Designing a minibinder against a RelE/ParE family toxin

The target is a type II toxin-antitoxin system RelE/ParE family toxin from Erysipelothrix aquatica.

Target sequence: MEIKYINEEEFYKEISKLNKKLFAKVIRTLETVEGDGLEYVDTKHVDGEIYEIRIRHANDAYRVLFKYDEKARDVIVVSHGFAKKTQRTPEKEKQKARRRFE

Starting binder sequence: MSERERERRERRERVEEMKKELEKLKKEYEERKKKGELSEEEIERLRMLFRFLKRLISVMSRTSFKIFDQAYEKTLELVEEIFRR

Modelled complex:
């Protein structure tokens, strides 16, 4: 599966701020998506065309918001990621993804 | 030399340094693997980290150098932690 990013530089900048364990889990998860697709990755439909990849290490949680590509089924487009503070995805993060996918 | 030309030159030099460093790490990986010093889990983890390092080098050759350098260094630390064992 191919992963496209709305802003790849920003994504890597933000994940480089994570502690090493969570950082390693995020990159391992994205490598799993590219190699094996989403079957072995914890995903959830969030709203409209927006899905999230759920990544955990110990008590830390990270979410990556994406959509499926309009033209290719084996392609996803990542908007951004964020550290989870609550169980529900904040509306501000959903709106950010909506704007980026326009 | 303008500032943009200096930045492009520094980016090219850093990218070449990173490529050489990756090659050194791959050689050490092959040596340890041949000696049976890596578990199957460690082999898989190193392969994933090497693919990510290669991706960072590729992205860095096209875009901003400084932001990806932080991700590169953190990834390198993970590889070195495996080798230190």
């Amino acid at each position: 599966m191919e992963i496209k990013y709305i802003n790849e530089e920003e994504f890597y900048k933000e994940i480089s701020k994570l502690n090493k364990k969570l950082f390693a889990k995020v990159i391992r998860t994205l490598e799993t998506v590219e190699g094996d697709g989403l079957e072995y990755v914890d995903t959830k439909h969030v709203d409209g065309e927006i899905y999230e990849i759920r990544i955990r290490h110990a008590n830390d949680a990270y979410r990556v918001l994406f959509k499926y590509d309009e033209k290719a089924r084996d392609v996803i487009v990542v908007s951004h990621g964020f550290a989870k503070k609550t169980q529900r995805t904040p509306e501000k993060e959903k709106q950010k993804a909506r704007r980026r996918f326009e | 030399m303008s500032e943009r030309e200096r930045e492009r030159r520094e980016r090219r030099e850093r990218v070449e340094e990173m490529k050489k460093e990756l090659e050194k790490l791959k050689k050490e990986y092959e040596e340890r693997k041949k000696k049976g010093e890596l578990s199957e889990e460690e082999i898989e983890r190193l392969r994933m980290l090497f693919r990510f390092l290669k991706r960072l080098i590729s992205v860095m050759s096209r875009t901003s150098f400084k932001i990806f350098d932080q991700a590169y260094e953190k990834t390198l630390e993970l590889v070195e932690e495996i080798f230190r064992r």

All structures and binding outcomes here are computed predictions, and none has been checked by experiment.

1. Q: What happens when Phe52, in the binder's second helix, is changed to Tyr? A: Predicted affinity decreases. Phe52 lies against the target's Tyr12 and Ile27, whereas the mutant cannot be placed reliably on the target. Tyrosine adds only a hydroxyl, which suggests that this greasy spot lacks either room or a partner for a polar group. The starting design remains the parent sequence, the best so far and the basis of the next mutant.

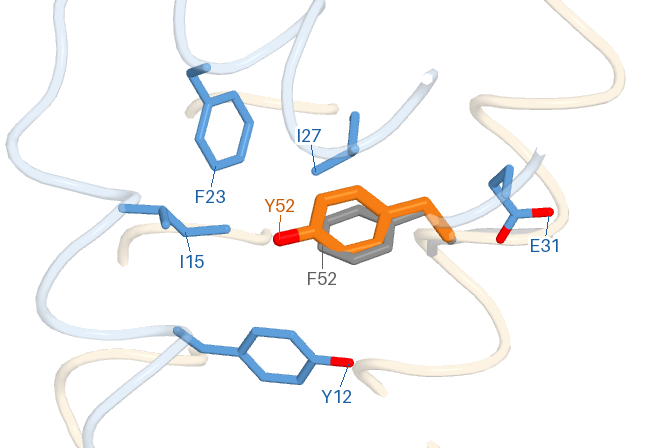
Phe52 to Tyr, laid onto the earlier pose near target Tyr12, Phe23 and Ile27, with the old side chain gray, the new one orange and target residues blue. Throughout, dashed lines are the polar contacts of just the one model drawn; the text goes by what most predictions agree on, which may be fewer bonds.

2. Q: How does the binder fare with Thr75 to Ser and Leu78 to Met, both in the third helix? A: It is expected to be a weaker binder. Leu78 rests on the target's Lys20 and Phe23, while Thr75 only grazes that Phe23. The mutant has no dependable docked structure. Losing a methyl group and gaining a more flexible chain could each loosen the fit, but their effects cannot be separated.

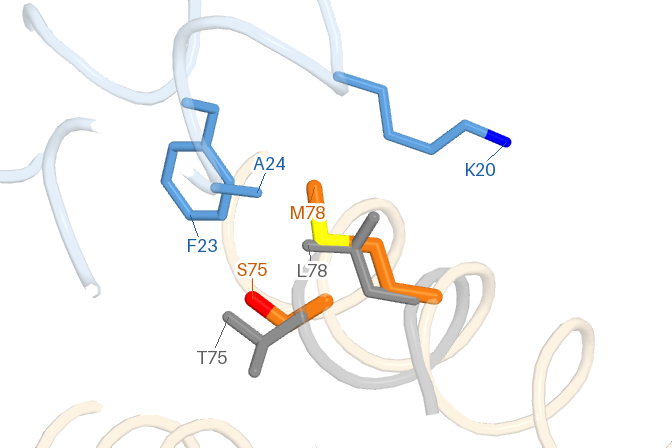
Thr75 to Ser and Leu78 to Met, with target Lys20, Phe23 and Ala24.

3. Q: What does Lys74 to Phe do in the third helix? A: This mutation is predicted to be damaging. Lys74 hydrogen-bonds to the target backbone at Ser16 and Leu18 and lies against the target's Phe23. A phenyl ring could offer nonpolar contact but cannot donate those hydrogen bonds, which may be why the mutant's position on the target becomes uncertain.

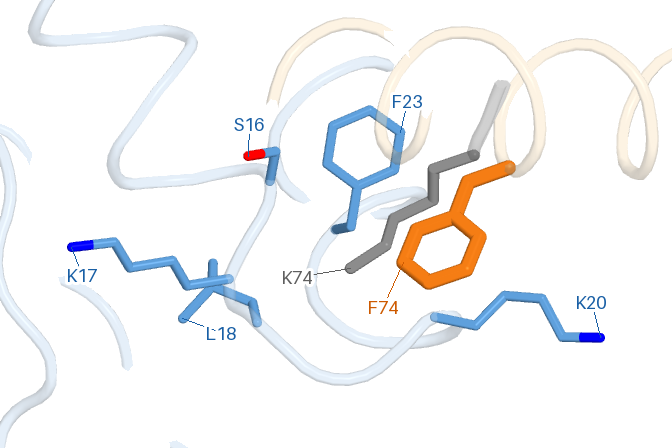
Lys74 to Phe, with target Ser16, Leu18, Lys20 and Phe23.

4. Q: What is the effect of Leu78 to Val on its own? A: The modelled interaction gets weaker, and no trustworthy pose emerges. Valine is still hydrophobic, but it is shorter and less comfortable in a helix. It probably cannot reach the target's Lys20 and Phe23 as leucine does.

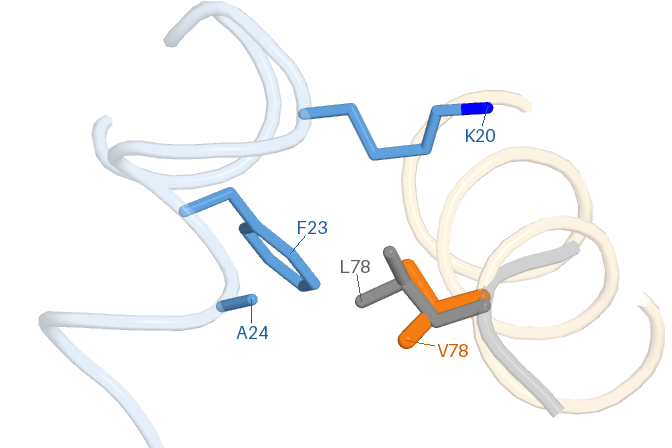
Leu78 to Val, with target Lys20, Phe23 and Ala24.

5. Q: What follows from Ile67 to Asp, early in the third helix? A: Predicted affinity increases greatly. Ile67 simply leans on the target's Lys13, while aspartate keeps that contact and adds a salt bridge. Giving the lysine an oppositely charged partner is the likely benefit, and aspartate also tends to suit the first turn of a helix. This mutant becomes the parent sequence.

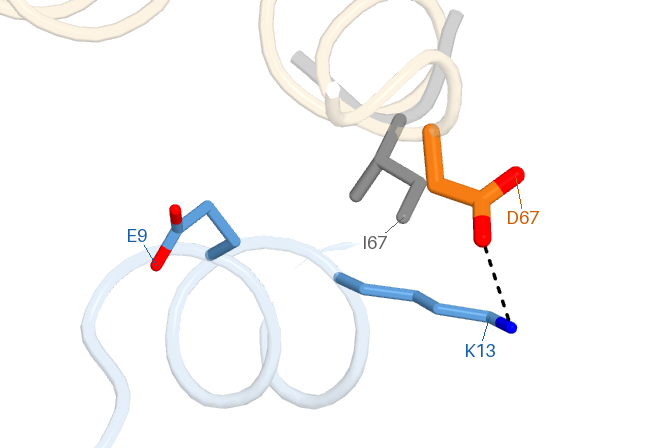
Ile67 to Asp, with target Glu9 and Lys13.

6. Q: What comes of pairing Phe52 to Ile with Thr63 to Arg, in the loop after the second helix? A: The pair is predicted to be very harmful, and the binder shifts on the target. In the parent sequence, Phe52 now touches the target's Tyr12, Phe23 and Ile27, but isoleucine misses Phe23. Arg63 replaces threonine's packing on the target's Glu9 with a salt bridge. Binder Glu41, Arg45 and Arg62 also gain salt bridges, while Arg51 loses its hold on the target's Glu31 and Leu56 leaves the target's Tyr12. The new charge pairs apparently cannot make up for the losses, though neither mutation can be blamed alone.

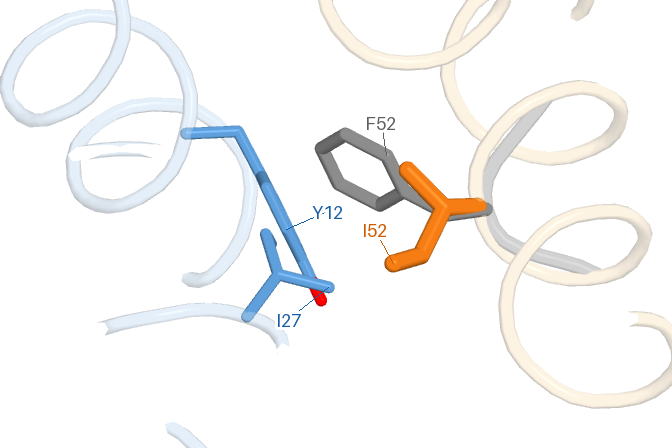
Phe52 to Ile, with the old binder laid onto the new pose beside target Tyr12 and Ile27.

7. Q: How does Arg51 to Gly, in the second helix, affect the design? A: The mutant is expected to be a much weaker binder. Arg51 both lies along the target's Glu31 and forms a salt bridge with it, whereas glycine makes no lasting contact and may also destabilize the helix. Elsewhere, binder Gln70 takes over from Lys74 in packing against the target's Ser16.

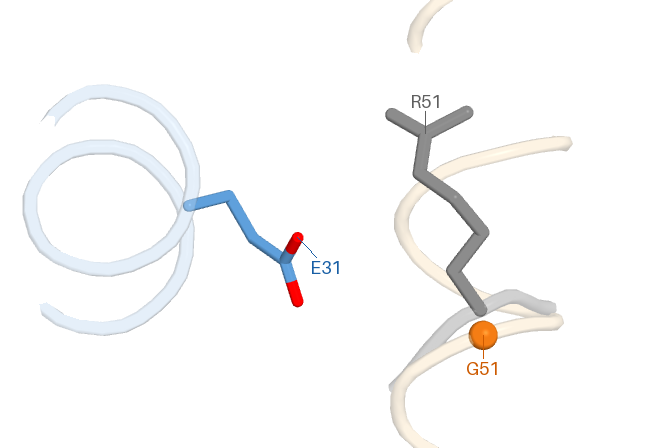
Arg51 to Gly, with target Glu31.

8. Q: And Arg45 to Ile, earlier in the same helix? A: It is predicted to be tolerated, with essentially no change. Arg45 sits near the target's Arg28, a like charge, and isoleucine only brushes that residue. Binder Arg51 also stops packing on the target's Glu31. Any repulsion removed may be minor, or offset by that loss. The mutation is not kept.

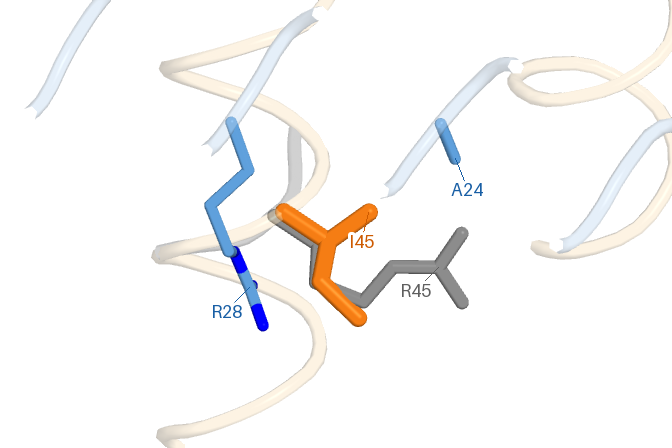
Arg45 to Ile, with target Ala24 and Arg28.

9. Q: What does the binder make of Leu78 to Glu? A: Predicted affinity decreases sharply, and the mutant has no reliable pose. Glutamate could in principle pair with the target's Lys20, but leucine also covers the target's Phe23. A charge is probably a poor substitute against that ring.

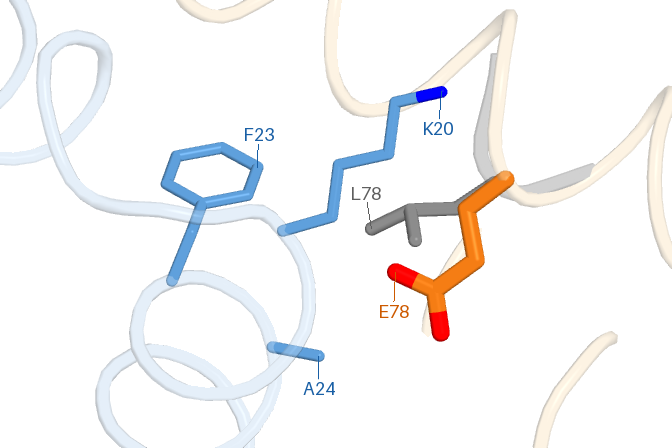
Leu78 to Glu, laid onto the earlier pose near target Lys20, Phe23 and Ala24.

10. Q: What is the result of Phe52 to Met? A: The modelled interaction gets much weaker. Phenylalanine spans the target's Tyr12, Phe23 and Ile27, while the methionine mutant cannot be docked with confidence. Being hydrophobic seems insufficient here, perhaps because a flexible chain cannot fill the space as a flat ring does.

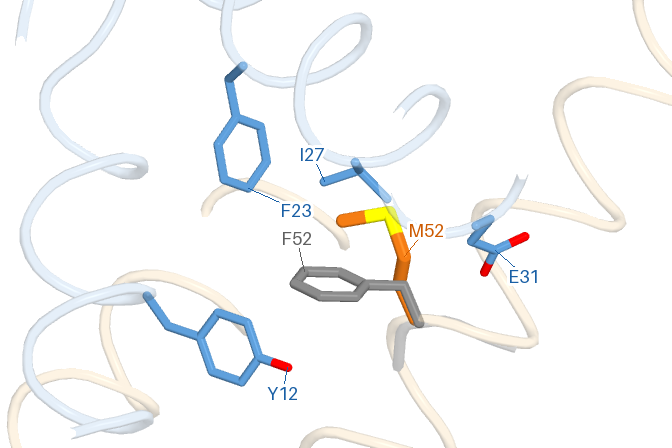
Phe52 to Met, laid onto the earlier pose near target Tyr12, Phe23 and Ile27.

11. Q: How do Phe52 to Ala and Thr63 to Asn work together? A: They are predicted to be highly damaging, leaving the pose uncertain. Alanine removes the ring that meets the target's Tyr12, Phe23 and Ile27, and asparagine replaces a threonine that rests on the target's Glu9. The other results at position 52 make the missing ring a likely cause, but the loop mutation may contribute.

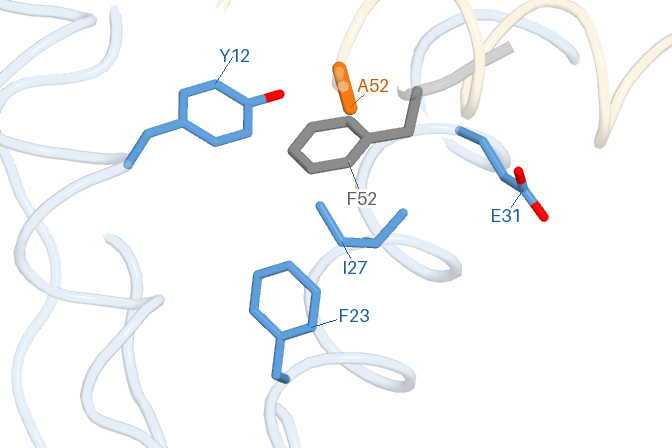
Phe52 to Ala, with target Tyr12, Phe23 and Ile27.

12. Q: What happens with Phe68 to Leu, in the third helix? A: The mutant is expected to be a stronger binder. Phe68 contacts the target's Glu9 and Tyr12, and leucine keeps both while also reaching the target's Lys13. Binder Gln70 now packs on the target's Ser16 and hydrogen-bonds to its backbone. The smaller hydrophobic side chain may let this helix settle more snugly. The parent sequence now carries Asp67 and Leu68.

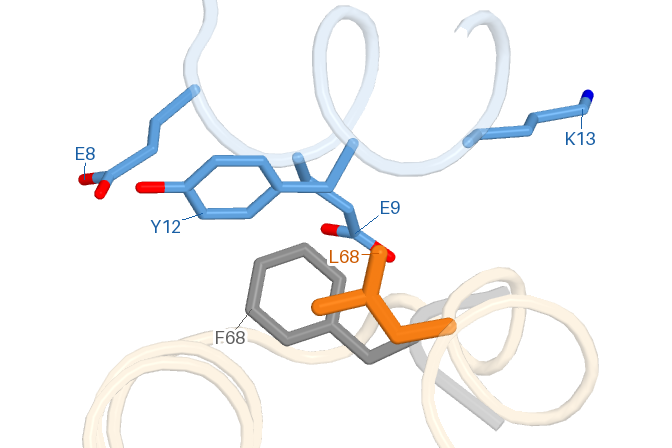
Phe68 to Leu, with target Glu9, Tyr12 and Lys13.

13. Q: What about Met48 to Val together with Arg51 to Lys, both in the second helix? A: The combination is predicted to be advantageous. Val48 touches the same target residues as methionine: Ile27, Arg28 and Glu31. Lys51 keeps arginine's packing and salt bridge with the target's Glu31 and adds a bridge to its Glu34. Binder Glu41 and Arg47 also pair with target Arg28 and Glu31, respectively, although Lys74 loses its packing on target Ser16. The richer charge network may explain the gain, but neither mutation is tested alone. Both join the parent sequence.

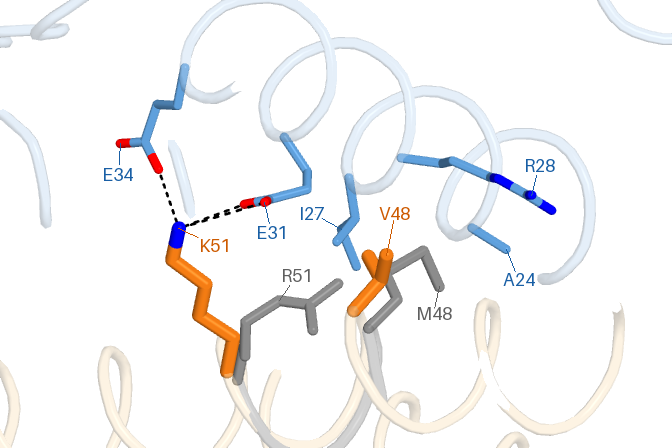
Met48 to Val and Arg51 to Lys, with target Ile27, Arg28, Glu31 and Glu34.

14. Q: How does the design respond to Phe52 to Trp? A: Predicted affinity decreases steeply. Tryptophan keeps the target's Tyr12 and Ile27 but trades its Phe23 for its Ile15. Binder Arg55 switches its salt bridge from target Glu8 to Glu34, Val59 loses target Glu8, and Thr63 loses its hydrogen bond to target Glu9. The larger ring seems to fit only by disturbing the contacts farther along the binder.

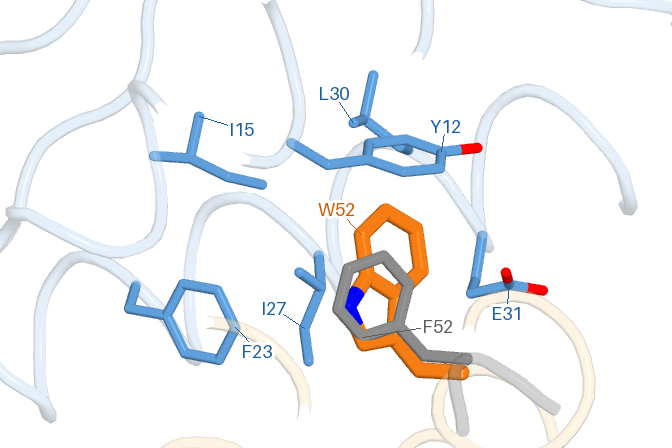
Phe52 to Trp, with target Tyr12, Ile15, Phe23 and Ile27.

15. Q: What does Leu49 to Tyr do in the second helix? A: It is predicted to be harmless, but brings no gain. Leu49 has no consistent contact with the target, and tyrosine only skims the target's Ala24. Binder Glu81 picks up some packing on the target's Lys20. Position 49 appears too peripheral for the ring to matter, and the parent sequence stays as it is.

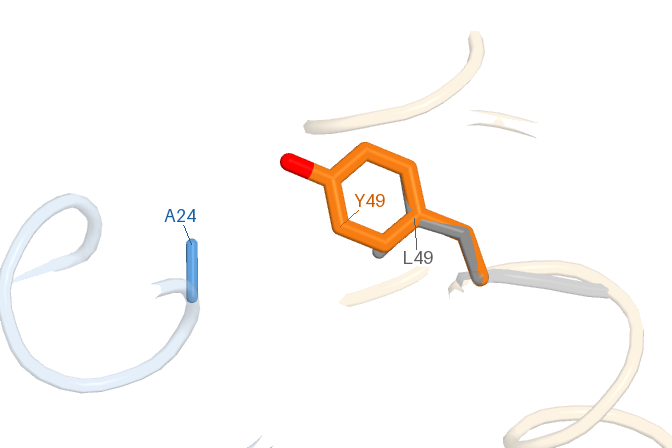
Leu49 to Tyr, with target Ala24.

16. Q: What is the effect of Leu22 to Tyr, in the first helix? A: The modelled interaction stays about the same. Neither side chain makes steady contact with the target. Binder Thr63 loses its hydrogen bond to the target's Glu9, a distant change that the contacts do not explain. This mutation is not carried forward.

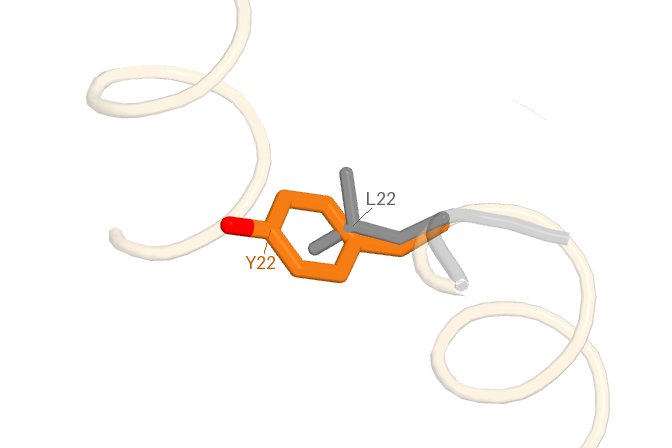
Leu22 to Tyr, with no target residue close enough to be drawn.

17. Q: What follows from Leu68 to Glu? A: This mutant is expected to be a far weaker binder, and it has no convincing pose. Leucine nestles against the target's Glu9, Tyr12 and Lys13. Glutamate might pair with that lysine, but it would put a charge against the tyrosine ring and near another acid, which probably costs more.

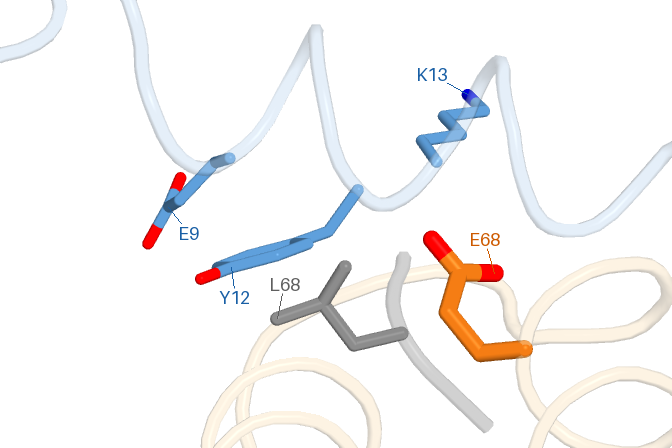
Leu68 to Glu, with target Glu9, Tyr12 and Lys13.

18. Q: How does the binder fare with Leu68 to Phe and Ala71 to Tyr, one helical turn apart? A: The pair is predicted to be severely harmful, and the binder can no longer be placed with confidence. Leu68 sits on the target's Glu9, Tyr12 and Lys13, while Ala71 lightly touches its Tyr12, Ser16 and Phe23. Phenylalanine at 68 allowed a pose in earlier designs, so crowding by Tyr71 is a reasonable suspicion, though that mutation is not isolated.

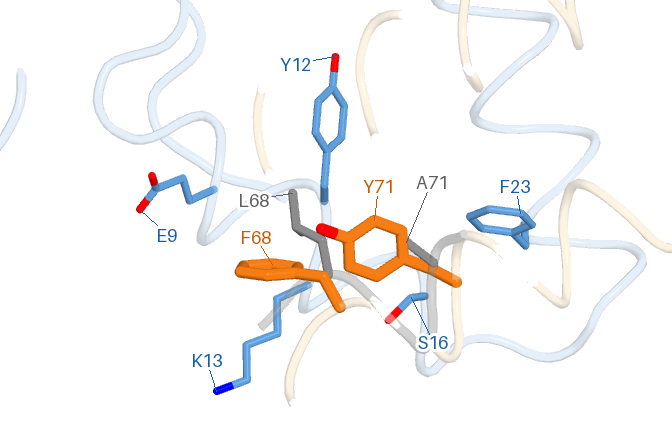
Leu68 to Phe and Ala71 to Tyr, with target Glu9, Tyr12, Lys13, Ser16 and Phe23.

The best design overall is mutant 13, which carries Met48 to Val, Arg51 to Lys, Ile67 to Asp and Phe68 to Leu. It is expected to be a much stronger binder than the starting design, and its interface is modelled with confidence.

Final binder sequence: MSERERERRERRERVEEMKKELEKLKKEYEERKKKGELSEEEIERLRVLFKFLKRLISVMSRTSFKDLDQAYEKTLELVEEIFRR

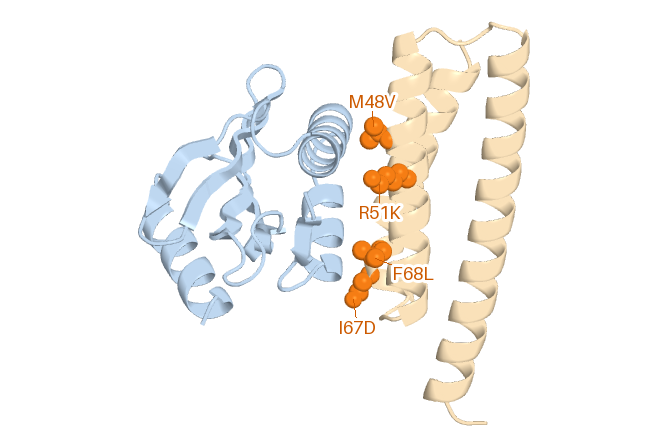
The whole final complex, with the target pale blue, the binder pale orange and the side chains that differ from the start as orange spheres.

What does this target want from a binder? The predictions favor closely fitted hydrophobic side chains on the target's Tyr12, Phe23 and Ile27. That means phenylalanine at binder position 52 and leucine at 68 and 78, supported by Val48 and Leu56. Every mutant that replaces Phe52 or Leu78 has lower predicted affinity.

Around this core, the predictions favor complementary polar groups. Binder Lys74 and Gln70 hydrogen-bond to the target backbone around Ser16. Positive side chains at binder positions 47, 51 and 55 meet the target's Glu31, Glu34 and Glu8, while binder Glu41 pairs with target Arg28, and Glu77 and Glu81 with target Lys20. Aspartate is favored over isoleucine at 67, although in the final model it lies near the target's Glu9 and no longer bridges to Lys13, so that bridge may not be its whole benefit.

The predictions argue against acids at binder positions 68 and 78, glycine at 51, phenylalanine at 74, larger or more polar rings at 52, and bulky rings at 68 and 71 together. The mutations tried at positions 22, 45 and 49, at or beyond the edge of the interface, make little predicted difference.